The target was a PFL domain-containing protein, possibly just one domain of it: MIPDKLIDDLERIGVYVIDVFDDYVEVSAESNEHLEYYPPFQNDPYVSRELQDLMDDYDCYLEWYNAGIAHITLDY

The starting binder was a 120-residue nanobody: QVQLQESGGGLVQPGGSLRLSCAASGLIEDASWMSWYRQAPGKERELVATTRGLINITQYADSVKGRFTISRDNAKNTVSLQMNSLKPEDTAVYYCNLRRTRDYELVDYWGQGTQVTVSS

Predicted complex (target, then binder):
Amino acid sequence: MIPDKLIDDLERIGVYVIDVFDDYVEVSAESNEHLEYYPPFQNDPYVSRELQDLMDDYDCYLEWYNAGIAHITLDY
Amino acid sequence: QVQLQESGGGLVQPGGSLRLSCAASGLIEDASWMSWYRQAPGKERELVATTRGLINITQYADSVKGRFTISRDNAKNTVSLQMNSLKPEDTAVYYCNLRRTRDYELVDYWGQGTQVTVSS
């Protein structure tokens, strides 16, 4: 069950929440500074330190659906 | 459509300084990456410096760290590269780049380049 506090914290740091499901949050990876599928300085997608720390606090991990959408999933 | 125009290149002695500027036509989104690349004769184009948005996430090539500084002015749609302690190895054409993801695909815009020559 996705905690309401996680949703609040994502929105506070500027991650746009598209939808909320039982076990994951769907977020936009476009037009935010925490996510970039095509960073110029590396081949792997970029996740900001702030977002990574937030996800670590909630025991979540991120999966890319495509270059514009990511899922933040509970890690049980 | 976005158009990029570089300026500020030229001939400079080793140890000197130059400041490159890049003006963009149109509004640049905060999430877009603005970058400087360079290409020396016979070498591949390489990333020199990049910056993103208001969080001011920056990365530099190892060869320029401590000597070059990228800065971005979103209100004026410009990105600049302050180049200090220039070396002959910095001789190259410098290109401004804007990168964004649109409709789930990579979009790159390039300027035409400005020549920087570091020579005695």

The site consisted mostly of target loops, with an acidic stretch (Glu30, Glu33, Glu36) alongside a run of rings (Tyr38, Pro39, Pro40, Phe41) and Tyr46. The binder reached it with all three CDRs and framework Leu47. Numbering is sequential along each chain and follows no antibody scheme.

All structures and binding effects here were computed predictions, not measurements. Each variant was made from the running best and compared with it, and a substitution was carried forward only where stated.

## Variant 1: position 55

p.Ile55Lys changed a CDR2 residue that lay against target Glu33 and hydrogen-bonded to it through its backbone. The variant was predicted to bind about the same. Lysine lost that bond but formed a salt bridge with target Glu50, while binder Glu29 gained a hydrogen bond to target Ser31. Gains and losses may have cancelled.

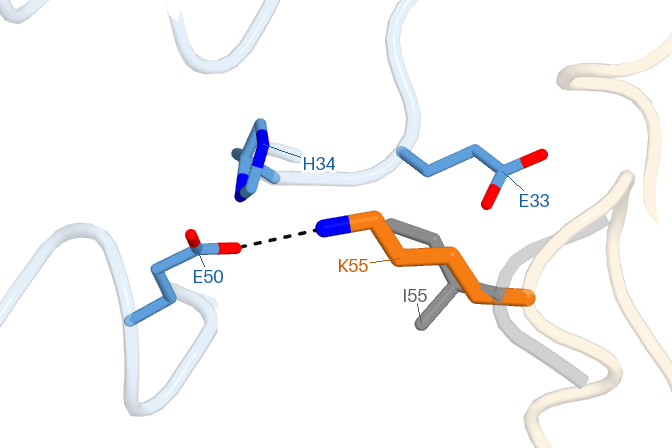
p.Ile55Lys with target Glu33, His34 and Glu50; close-ups show the old side chain gray, the new one orange and target residues blue. Each close-up shows one of several predicted models, with close polar atoms joined by dashes; some don't hold up in repeat predictions, and the text doesn't count them.

## Variant 2: position 33

p.Trp33Tyr replaced a CDR1 tryptophan that hydrogen-bonded to target Glu36 and rested on Pro40 and Phe41. With it, the binder was expected to grip worse. The complex could not be modelled reliably, but the smaller ring presumably failed to span the acid and the nonpolar patch together.

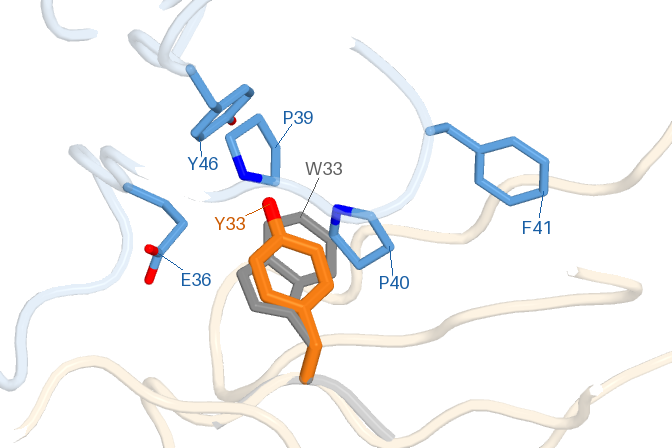
p.Trp33Tyr with target Glu36, Pro39, Pro40, Phe41 and Tyr46.

## Variant 3: position 102

p.Arg102Tyr altered a CDR3 residue that only grazed target Glu30. For predicted binding, it was inconsequential. Tyrosine was just as peripheral, and small contact shifts elsewhere apparently evened out.

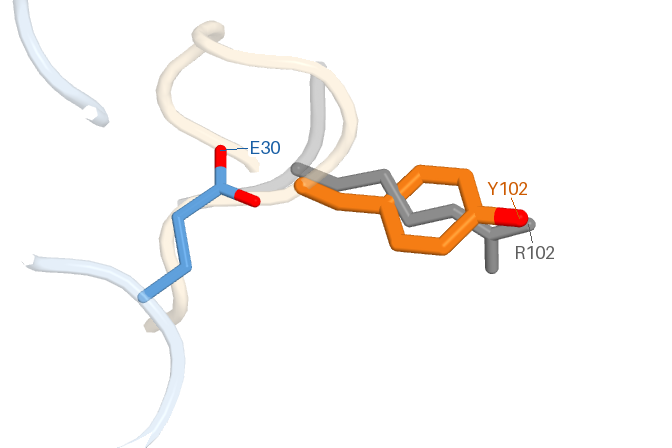
p.Arg102Tyr with target Glu30.

## Variant 4: position 33

p.Trp33Ile put a branched aliphatic side chain where the indole had met target Glu36, Pro40 and Phe41. Against the running best, modelled binding was weaker. No dependable placement emerged. Isoleucine has neither a broad flat face nor a side-chain hydrogen-bond donor, and both probably mattered.

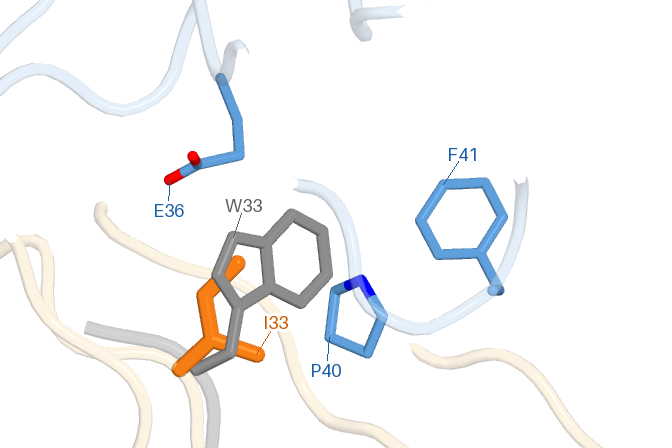
p.Trp33Ile laid onto the earlier design's pose, with target Glu36, Pro40 and Phe41.

## Variant 5: position 29

p.Glu29Met changed a CDR1 residue with no consistent target contact. It seemed to leave predicted complex formation unaffected. Methionine did not engage the target either, so this position probably contributed little.

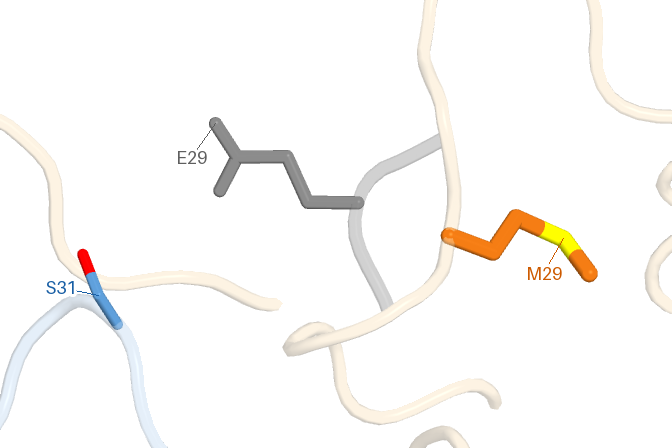
p.Glu29Met with target Ser31.

## Variant 6: position 35

p.Ser35Tyr enlarged a CDR1 residue that just brushed target Pro40. This variant was computed to bind worse. Its position on the target was uncertain, though a bulky ring may simply have had no room beside Pro40.

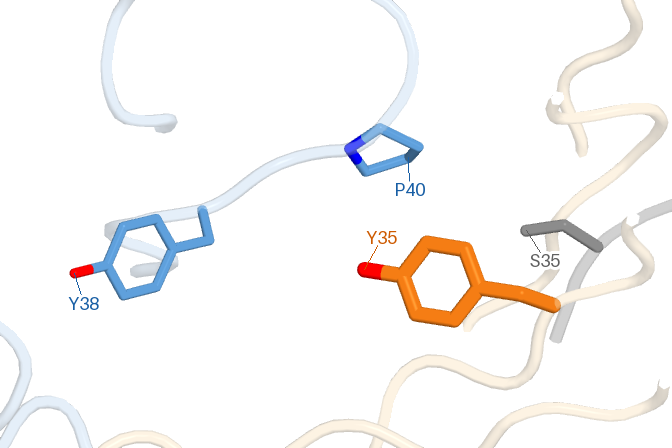
p.Ser35Tyr with target Tyr38 and Pro40.

## Variant 7: position 101

p.Thr101Val removed the hydroxyl from a CDR3 residue that touched target Glu30 and Ala67 and hydrogen-bonded to Glu36. The binder was predicted to grip better, and this became the running best. Valine kept the Glu30 and Ala67 contacts without the hydrogen bond. A nonpolar group of the same shape probably suited this spot, since burying a hydroxyl can cost more than its bond returns.

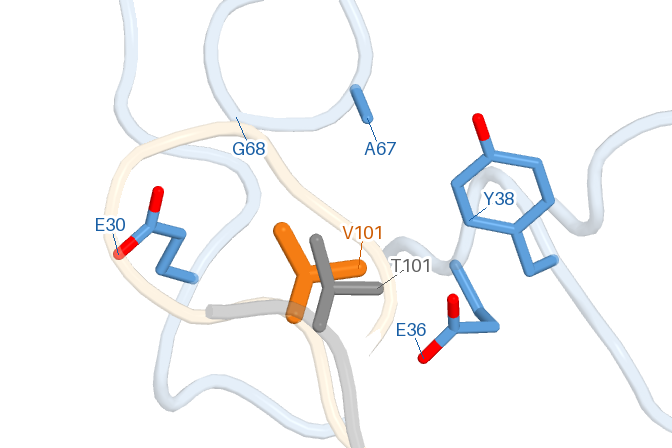
p.Thr101Val with target Glu30, Glu36, Tyr38, Ala67 and Gly68.

## Variant 8: position 52

p.Arg52His replaced a CDR2 arginine that formed a salt bridge with target Glu36, touched Glu33 and hydrogen-bonded to the backbone of Asn32 and Leu35. For predicted binding, it was highly beneficial and was carried forward.

Histidine made only glancing contact with target Asn32 and Glu36, and binder Arg99 lost a hydrogen bond to the target Tyr38 backbone. However, binder Trp33 now reached target Pro39, binder Leu54 reached Asn32, and binder Ile55 reached Tyr46. The long arginine may have kept its neighbours from settling onto the target, despite its own polar bonds.

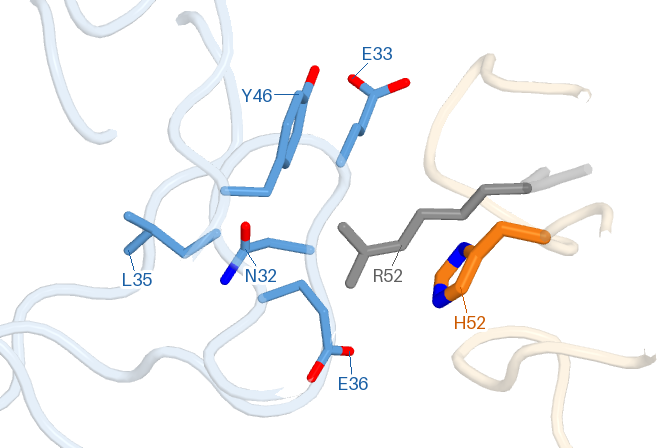
p.Arg52His with target Asn32, Glu33, Leu35, Glu36 and Tyr46.

## Variant 9: position 99

p.Arg99Met removed the charge from a CDR3 residue lying against target Tyr38. Compared with the running best, computed binding was weaker. Methionine kept that contact and added target Pro40, so lost packing was not the explanation. A positive charge may have been useful against this acidic target.

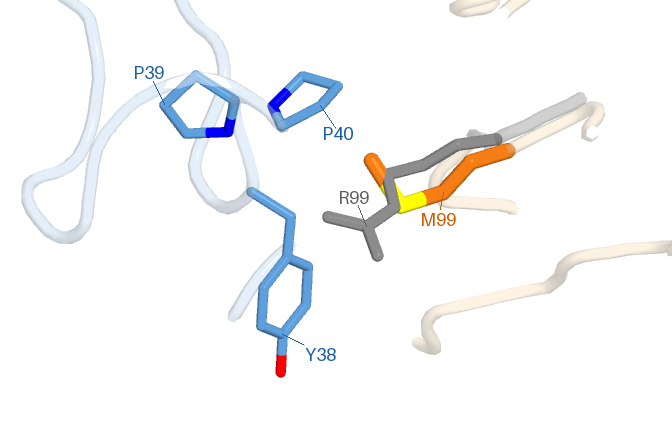
p.Arg99Met with target Tyr38, Pro39 and Pro40.

## Variant 10: position 33

p.Trp33Tyr was tested on the updated binder, whose tryptophan covered target Pro39 as well as Glu36, Pro40 and Phe41. It strongly disfavored predicted complex formation. Again the model found no reliable arrangement, and the larger penalty suggested that the refitted interface relied even more on the indole.

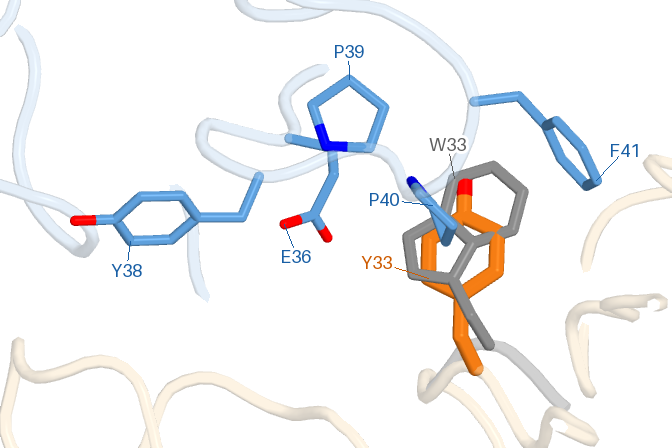
p.Trp33Tyr with target Glu36, Tyr38, Pro39, Pro40 and Phe41.

## Variant 11: position 50

p.Thr50Leu enlarged a CDR2 residue seated on target Pro40 and Phe41. The variant was expected to bind worse. Leucine held those contacts, but binder Leu47 lost its own with the same residues. The extra bulk probably displaced this framework neighbour.

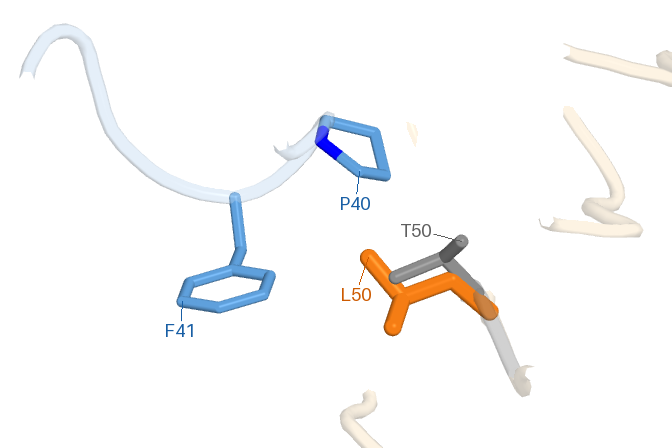
p.Thr50Leu with target Pro40 and Phe41.

## Variant 12: position 101

p.Val101Gln placed a longer, polar side chain where valine touched target Glu30, Tyr38 and Ala67. With it, the modelled grip was worse. Glutamine hydrogen-bonded to the target Ala67 backbone, and binder Arg99 and Tyr104 gained bonds to target Tyr38. However, both position 101 and the Tyr104 backbone let go of target Glu30, suggesting that CDR3 had shifted to a poorer fit.

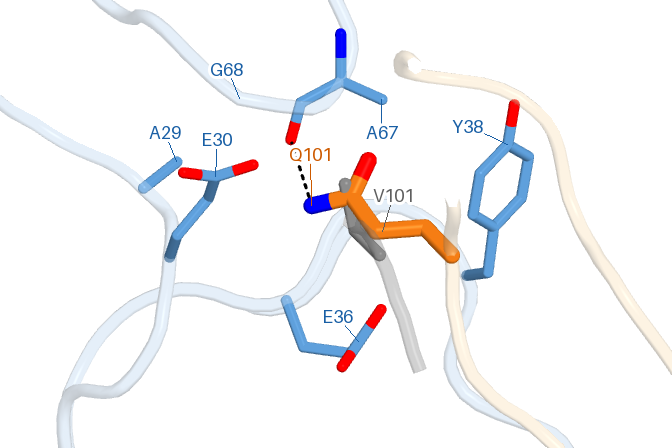
p.Val101Gln with target Glu30, Glu36, Tyr38, Ala67 and Gly68.

## Variant 13: position 57

p.Ile57Asn made polar a CDR2 residue nestled against target Phe41 and Tyr46. For predicted binding, it was very harmful. The complex could not be placed with confidence, but an amide was probably a poor partner for these aromatic rings.

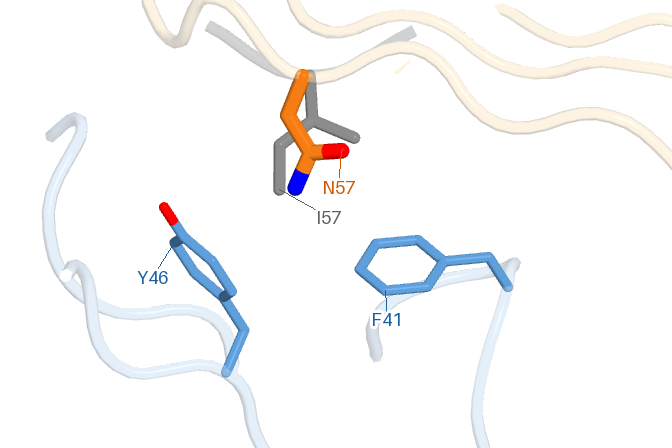
p.Ile57Asn with target Phe41 and Tyr46.

## Variant 14: position 101

p.Val101Phe introduced a large ring at the binder position facing target Glu30, Tyr38 and Ala67. Against the running best, predicted binding was weaker. Phenylalanine added target Gly68, but binder Arg99 lost Tyr38, and binder Tyr104 lost Gly68 and its backbone bond to Glu30. Binder Asp103 also came near the like charge of target Glu30. The ring seemed too large for the space.

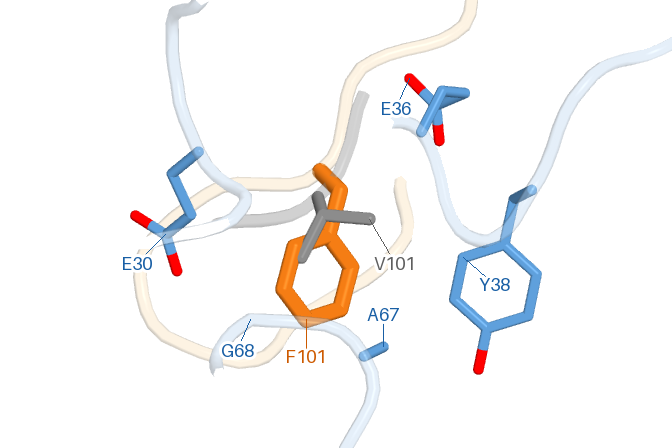
p.Val101Phe with target Glu30, Glu36, Tyr38, Ala67 and Gly68.

## Variant 15: position 104

p.Tyr104Glu replaced a CDR3 tyrosine that lay on target Asn66, Gly68 and Ile69, with its backbone hydrogen-bonded to Glu30. It favored predicted complex formation and became the running best. Glutamate preserved those contacts and added a hydrogen bond to target Asn66, while binder Arg99 regained its bond to the Tyr38 backbone. These local gains probably outweighed any cost of bringing another acid to an acidic target.

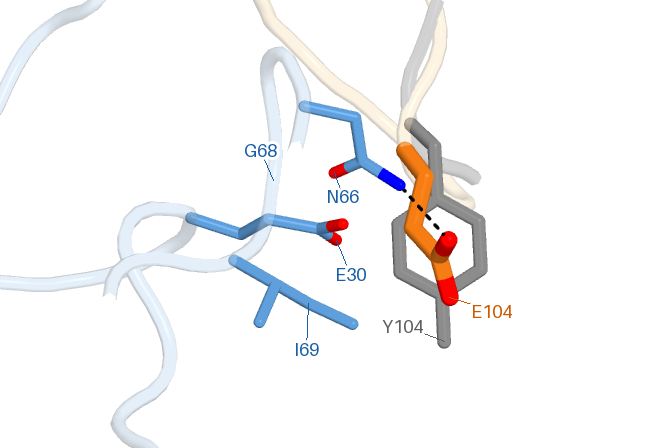
p.Tyr104Glu with target Glu30, Asn66, Gly68 and Ile69.

## Variant 16: position 55

p.Ile55Val trimmed one carbon from the CDR2 residue touching target Glu33 and Tyr46. The variant was predicted to bind far worse. Valine no longer reached Tyr46, and binder Leu54 lost target Asn32. Both contacts had arrived with p.Arg52His, which may explain why length mattered here although lysine had been tolerated in the starting design.

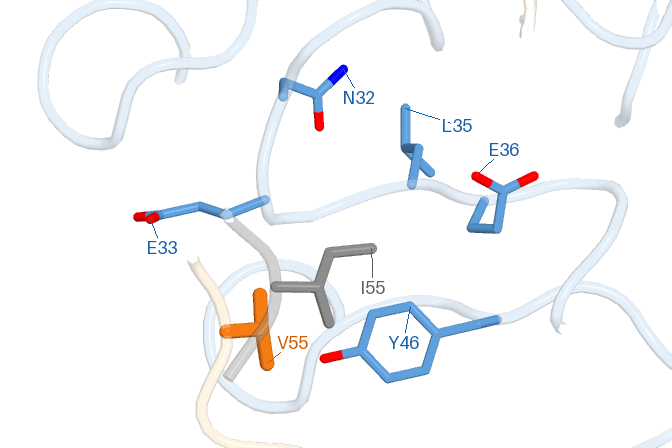
p.Ile55Val with target Asn32, Glu33, Leu35, Glu36 and Tyr46.

## Variant 17: position 99

p.Arg99Tyr replaced the CDR3 arginine that leaned on target Tyr38 and hydrogen-bonded to its backbone. With it, the computed grip was worse. Tyrosine kept both interactions and added target Pro40, though binder Glu104 lost target Gly68. As with methionine, the missing charge or crowding near Pro40 could have been responsible.

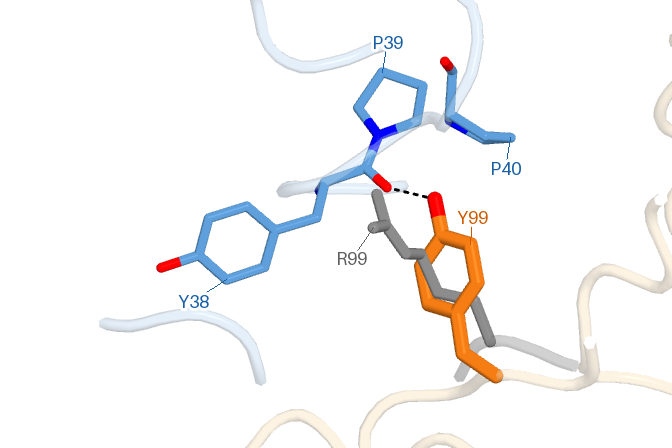
p.Arg99Tyr with target Tyr38, Pro39 and Pro40.

## The best design

The overall best carried p.Arg52His + p.Thr101Val + p.Tyr104Glu. It was predicted to bind far better than the start, with a confidently modelled interface.

Its sequence was: QVQLQESGGGLVQPGGSLRLSCAASGLIEDASWMSWYRQAPGKERELVATTHGLINITQYADSVKGRFTISRDNAKNTVSLQMNSLKPEDTAVYYCNLRRVRDEELVDYWGQGTQVTVSS

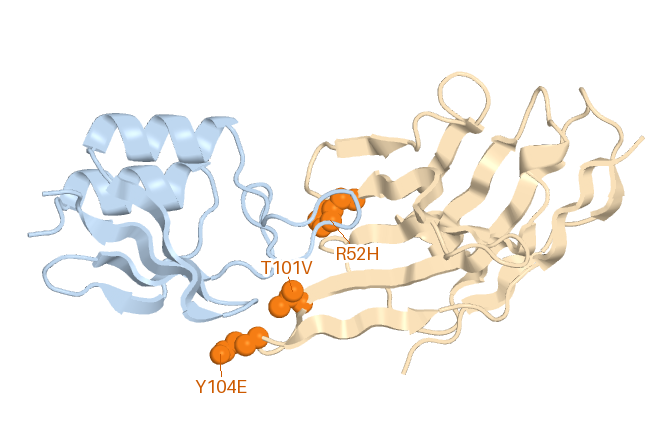
The whole final complex, with the target pale blue, the binder pale orange and side chains that differ from the start as orange spheres.

## What this target wanted

The predictions favored close nonpolar coverage of the target's rings. Binder Trp33 covered target Pro39, Pro40 and Phe41 while bonding to Glu36, with binder Leu47 and a compact Thr50 alongside. Binder Ile57 supplied a hydrophobic surface for target Phe41 and Tyr46, and Ile55 had the length to reach Tyr46. Histidine was preferred to arginine at binder position 52, apparently letting these neighbours fit.

In CDR3, the predictions favored a charged Arg99 at target Tyr38, a small nonpolar Val101 at Ala67, and Glu104 accepting a hydrogen bond from Asn66, with the loop's backbone bonded to target Glu30. Binder positions 29 and 102 tolerated the substitutions tried.

They argued against replacing Trp33 or Arg99, adding bulk at binder positions 35, 50 or 101, making 57 or 101 polar, and shortening 55. An extra bond or contact generally did not help when neighbouring residues lost theirs.